The target was the bacterial small ribosomal subunit protein uS17.

Target sequence: MSTENTTEAPERNYRKTRRGYVVSDKMDKTVVVEVEDRVKHALYGKVMRRTTKVKAHDENNSVGVGDLVSIMETRPLAATKRWRVVEILEKAK

Starting nanobody (VHH), numbered sequentially along the chain: QLQLVESGGGLVQAGGSMRLSCAASRNDGLDMMGWHRQAPGKQRELVAKIRGEYIRYADSVKGRFTISRDNTKNTVYLQMNSLKVEDTAVYYCAATRLLTYDMYWGQGTQVTVSS

Modelled complex:
Amino acid sequence: MSTENTTEAPERNYRKTRRGYVVSDKMDKTVVVEVEDRVKHALYGKVMRRTTKVKAHDENNSVGVGDLVSIMETRPLAATKRWRVVEILEKAK
Amino acid sequence: QLQLVESGGGLVQAGGSMRLSCAASRNDGLDMMGWHRQAPGKQRELVAKIRGEYIRYADSVKGRFTISRDNTKNTVYLQMNSLKVEDTAVYYCAATRLLTYDMYWGQGTQVTVSS
Repeated sequence: MSTENTTEAPERNYRKTRRGYVVSDKMDKTVVVEVEDRVKHALYGKVMRRTTKVKAHDENNSVGVGDLVSIMETRPLAATKRWRVVEILEKAK
Repeated sequence: QLQLVESGGGLVQAGGSMRLSCAASRNDGLDMMGWHRQAPGKQRELVAKIRGEYIRYADSVKGRFTISRDNTKNTVYLQMNSLKVEDTAVYYCAATRLLTYDMYWGQGTQVTVSS
């Protein structure tokens, strides 16, 4: 398994991925995904779970509320952080 | 390989009705199915999508169009009522497979609404 020889820089191709449940599917090609993060917060230093809602691009309009999806960070080109759906991991119950 | 075949398009007068059908050649792991459309000079847009009882419509067609699915025939339908000239477009059937996020498209069927 070897890296391709290219003239492009090999770095900056890594993008963050997250998993979360879709909680809204009201806009064309856009879903709201609720993502759980683990944070060390508060005085105790314990790992805590927090949920945040992010907008993700659904190019195919194929995601539904309650789906577990994998989203990948897109380039930050706008005032809001951008994500896109790359996989439907589990369909809604 | 999965093929989606649309039928039912054609010419209709404004205020009329038309029913589109889309038959899938296989039912292997199909999940969300739906209809999209592309008018000349415009981007393709969602019209309706269905997965079991989960149904969503574009705002522009709510109350006029009805999507339904017959799993025994691997077929999805779009009943279009109260048609308007702005509904003129090529209508594409679409289906997604679980876990891969792969989208499969039909070849499209022309719907033309004349005044």

All structures and binding effects described here were predicted by computation, not measured.

The first design carried T96N in the binder's CDR3, and its predicted binding was stronger than that of the starting nanobody. T96 had rested against target S62, whereas N96 only grazed S62 and I88. New packing appeared nearby: binder L99 on target E90, binder Y101 on target V63, and binder M103 on target S62. The gain may therefore have come from how the surrounding loop settled. This design became the baseline.

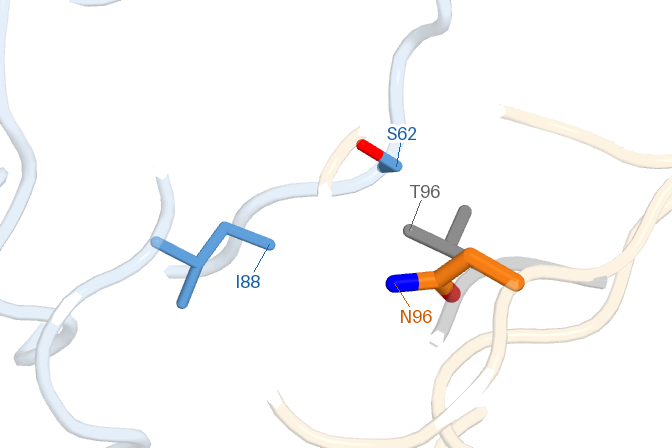
T96N beside target S62 and I88, with the old side chain in gray, the new one in orange and target residues in blue. Here and below, any dashes link polar atoms that lie close in one sampled model; the discussion ignores those that don't recur across predictions.

Y101V, also in CDR3, improved predicted binding. The tyrosine had hydrogen-bonded to target D58 and the backbone of E59 and N60. Valine gave up these side-chain bonds and the packing on target N60, V63 and V85, but stayed against V86 and I88 and reached E87. Its backbone kept a hydrogen bond to target N60 and added one to S62, while binder D31 gained a salt bridge with target K91. A compact side chain plausibly let the loop backbone fit the target better. The mutation was retained.

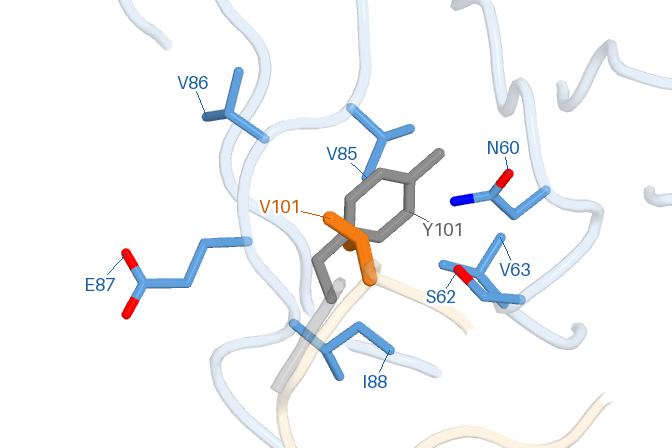
Y101V with target N60, S62, V63, V85, V86, E87 and I88.

M103A in CDR3 gave a predicted gain. Methionine had lain against target N60 and S62, and alanine touched only N60. Binder M32 and N96 now packed against target S62, suggesting that removing the long side chain let its neighbors approach this target loop. The baseline now carried T96N, Y101V and M103A.

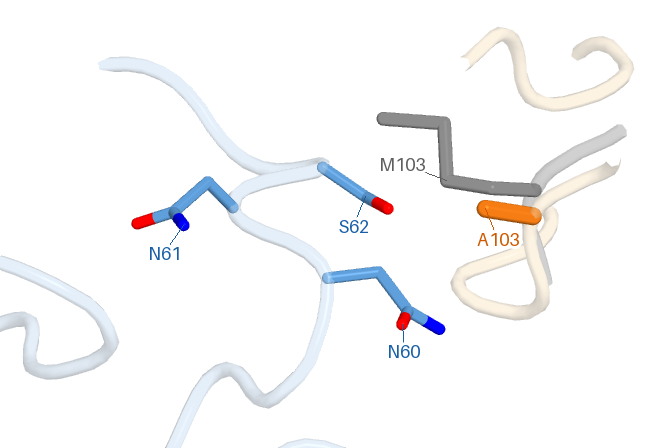
M103A with target N60, N61 and S62.

At the same position, A103S made predicted binding much weaker. Serine preserved the contact with target N60 and added a hydrogen bond to S62, so the contacts alone did not explain the loss. One possibility is that the new bond failed to repay the cost of removing water from the hydroxyl. Alanine was kept.

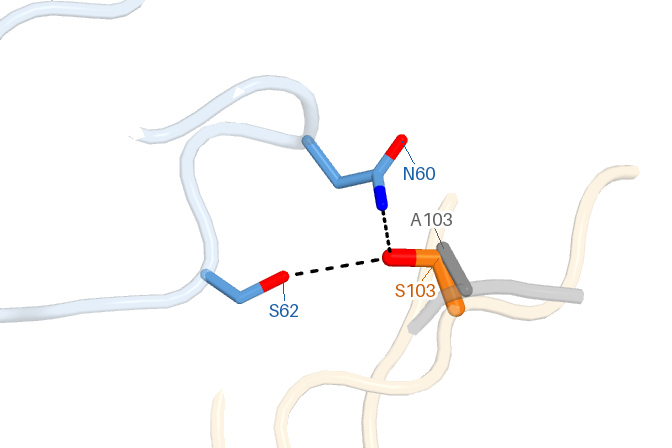
A103S with target N60 and S62.

V101I in CDR3 left predicted binding essentially unchanged. Isoleucine maintained the backbone hydrogen bonds to target N60 and S62 and the packing along V86, E87 and I88, exchanging packing on S62 for V85. Either branched hydrophobic side chain appeared to suit this target strand, and the baseline kept valine.

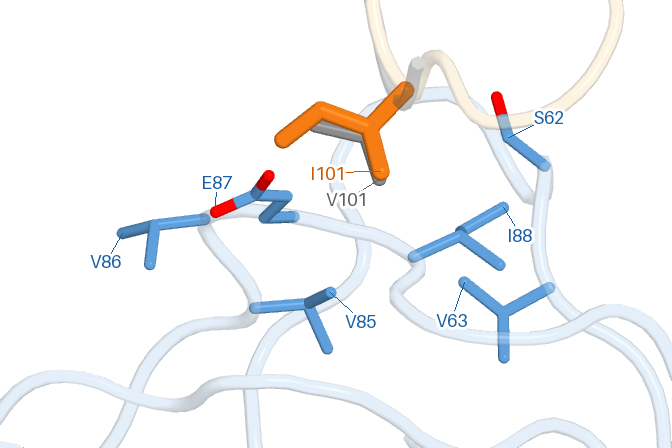
V101I with target S62, V63, V85, V86, E87 and I88.

The framework mutation K49W caused a large predicted loss. Lysine had formed a salt bridge with target D25, hydrogen-bonded to the backbone of N61 and V63, and packed against N61. The tryptophan design could not be placed reliably on the target, so its contacts were unknown. A bulky, neutral ring probably could not replace an ammonium group that served both a carboxylate and backbone carbonyls. The mutation was not retained.

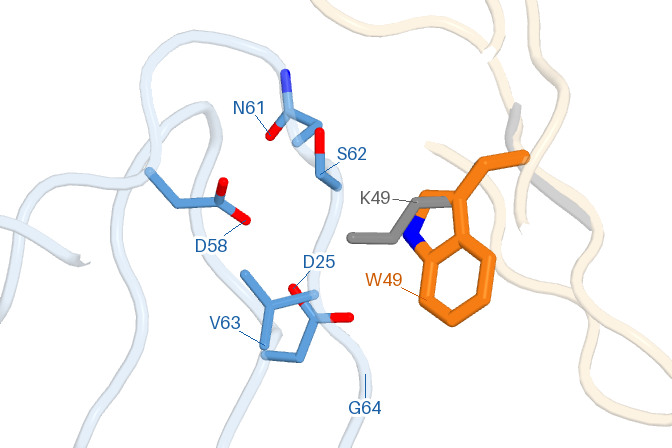
K49W laid onto the baseline pose, with target D25, D58, N61, S62, V63 and G64.

For M32T in CDR1, the predicted effect was strongly negative. Methionine's packing against target S62 and V63 gave way to a hydrogen bond from threonine to the S62 backbone. Binder R51 also bonded to that backbone, while binder Y54 lost its contacts with target G64 and V65. The added polar bonds apparently did not make up for the fit of the longer, nonpolar side chain, and methionine stayed.

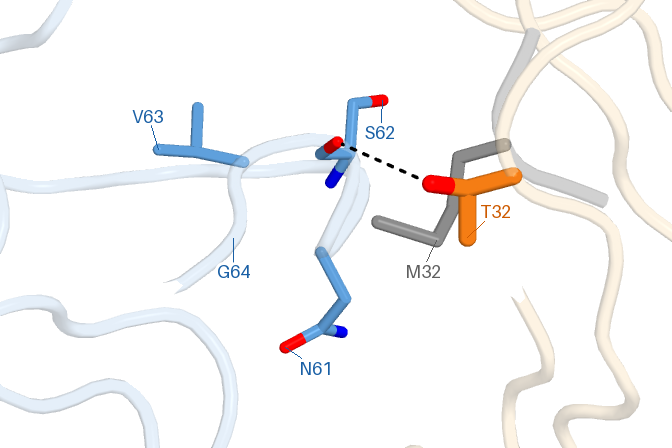
M32T with target N61, S62, V63 and G64.

D102S in CDR3 had no appreciable predicted effect. Aspartate and serine each made only glancing contact with target N60, suggesting that the negative charge contributed little here. The baseline stood.

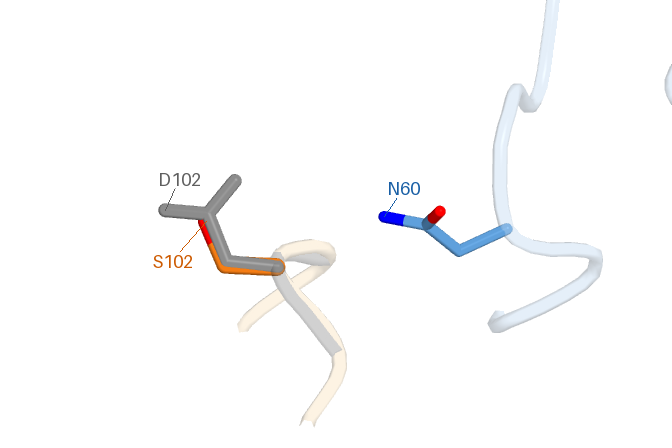
D102S with target N60.

With M32R in CDR1, predicted binding was sharply reduced. The nanobody adopted a different pose, in which arginine hydrogen-bonded to target Y21 and made a salt bridge and packing contact with E90, in place of methionine's contacts with S62 and V63. Taken with M32T, this suggested that the original site favored nonpolar packing over either a short polar or a long charged side chain. The design was set aside.

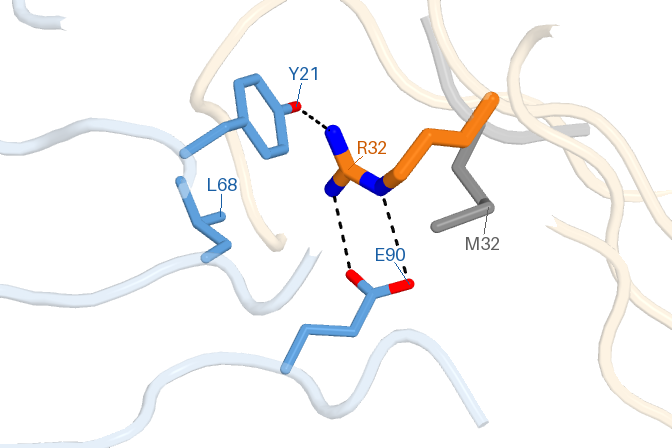
M32R with target Y21, L68 and E90, with the baseline binder laid onto the new pose.

Y54V in CDR2 produced about the same predicted binding as the baseline. Tyrosine had hydrogen-bonded to target D25 and the V65 backbone and lain against G64 and V65; valine made no persistent contact. Binder K49 also lost its bond to the target N61 backbone, and binder R51 came near the like charge of target K91. These changes may have been offset by a new salt bridge from binder R56 to target D25 and by binder D31 packing on target K91. The mutation was not carried forward.

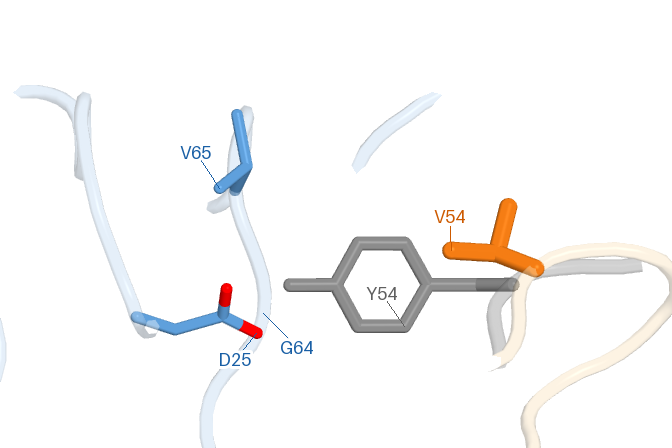
Y54V with target D25, G64 and V65.

The predicted effect of Y54R was neutral. Arginine kept the hydrogen bond to the target V65 backbone but lost tyrosine's packing and its bond to D25. Again, binder R56 paired with target D25 and binder D31 packed on target K91, consistent with compensation by other residues. Tyrosine remained in the baseline.

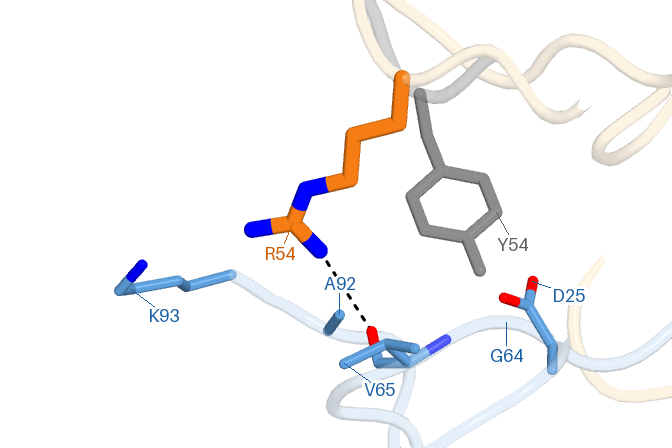
Y54R with target D25, G64, V65, A92 and K93.

R51K in CDR2 weakened predicted binding. Lysine preserved the salt bridge with target D67 but not arginine's packing against K91. The salt bridge between binder D31 and target K91 also disappeared, although binder Y54 gained packing on target D25. Positive charge alone thus seemed insufficient, and the broad guanidinium group may have helped position the target lysine. Arginine was kept.

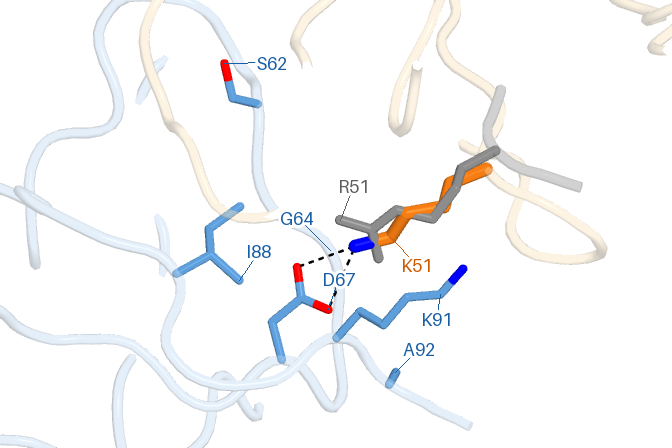
R51K with target S62, G64, D67, I88, K91 and A92.

After Y54A in CDR2, predicted binding was about level with the baseline. Like valine, alanine had no lasting contact with the target, and binder K49 lost its bond to the target N61 backbone. Binder R56 and D31 once more picked up contacts with target D25 and K91, respectively. The tyrosine ring therefore appeared dispensable despite its contacts, but replacing it offered no advantage and the baseline was unaltered.

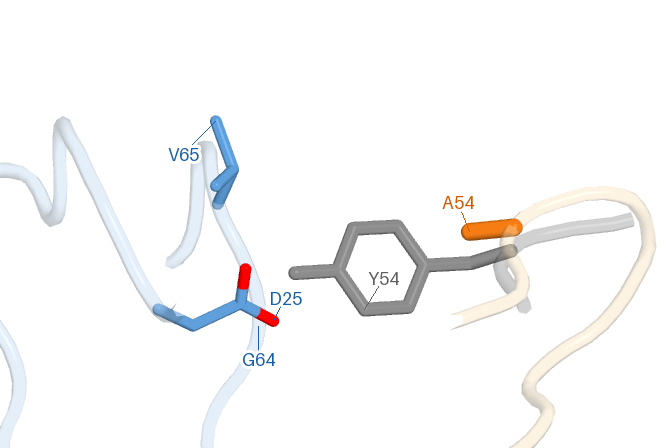
Y54A with target D25, G64 and V65.

A103D in CDR3 led to a large predicted loss. Alanine had sat against target N60, whereas the aspartate design yielded no dependable pose from which to read contacts. Together with the serine and methionine results, this suggested a close-fitting site poorly suited to polarity, charge or bulk. The mutation was discarded.

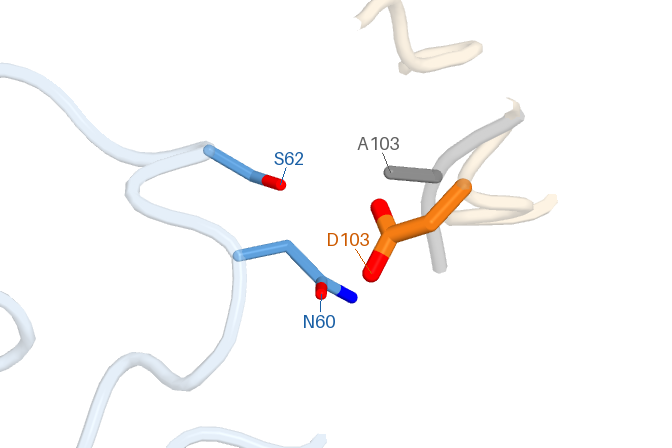
A103D laid onto the baseline pose, with target N60 and S62.

T100R in CDR3 brought neither a predicted gain nor a loss. Both threonine and arginine only brushed target S62 and I88, so the larger, charged side chain probably found room in solvent. Threonine stayed in place.

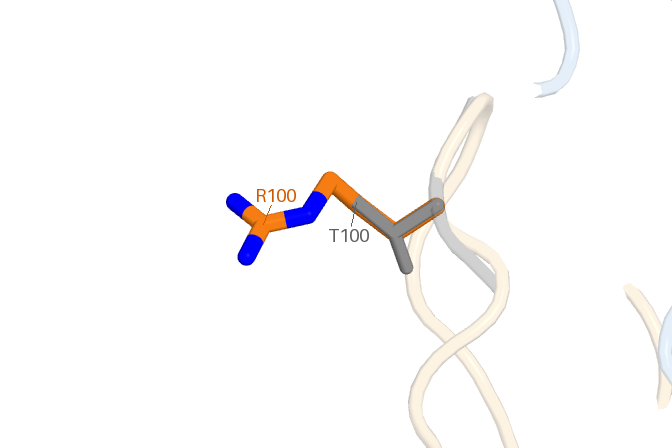
T100R, with no target residue close enough to be drawn.

With D102H in CDR3, predicted binding was effectively unchanged. Histidine, like aspartate, scarcely reached target N60, and binder V101 lost its packing on target E87 without evident cost. As with D102S, side-chain identity seemed to matter little here, and the mutation was not adopted.

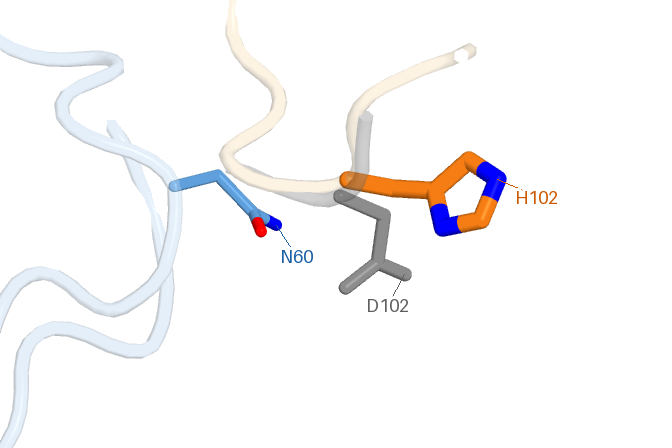
D102H with target N60.

The best design overall combined T96N, Y101V and M103A. Its predicted binding was much stronger than that of the starting nanobody, and its interface was modelled with moderate confidence.

Final sequence: QLQLVESGGGLVQAGGSMRLSCAASRNDGLDMMGWHRQAPGKQRELVAKIRGEYIRYADSVKGRFTISRDNTKNTVYLQMNSLKVEDTAVYYCAANRLLTVDAYWGQGTQVTVSS

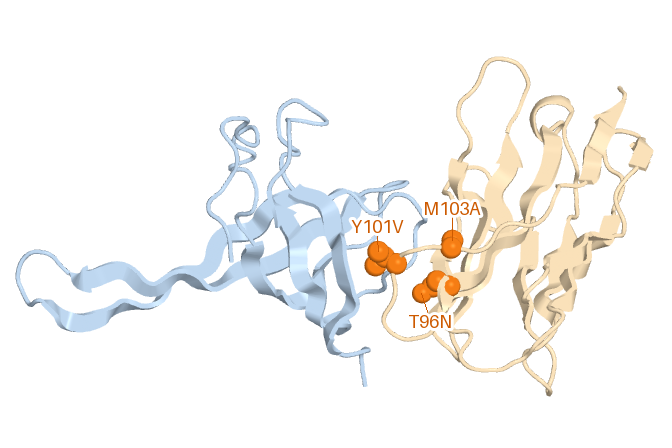
The final complex, with the target in pale blue, the binder in pale orange and the side chains changed by T96N, Y101V and M103A as orange spheres.

Overall, the predictions favored a binder that fitted closely around the target's N60–V65 loop and V86–I88 strand segment, with salt bridges alongside. In the binder's CDR3, this meant a small nonpolar alanine at 103 against target N60, and valine or isoleucine at 101, lying on the strand while its backbone bonded to target N60 and S62. Asparagine was preferred to threonine at binder position 96. Elsewhere in the binder, the predictions favored methionine at 32 against target S62 and V63, lysine at 49 for target D25 and the loop backbone, and arginine at 51 for target D67 and K91.

Binder positions 54, 100 and 102 tolerated every replacement tried. The predictions disfavored serine, aspartate or methionine at 103, tyrosine at 101, threonine or arginine at 32, tryptophan at 49 and lysine at 51. In particular, they argued against exchanging nonpolar side chains near target S62 for polar ones, even when this added a hydrogen bond.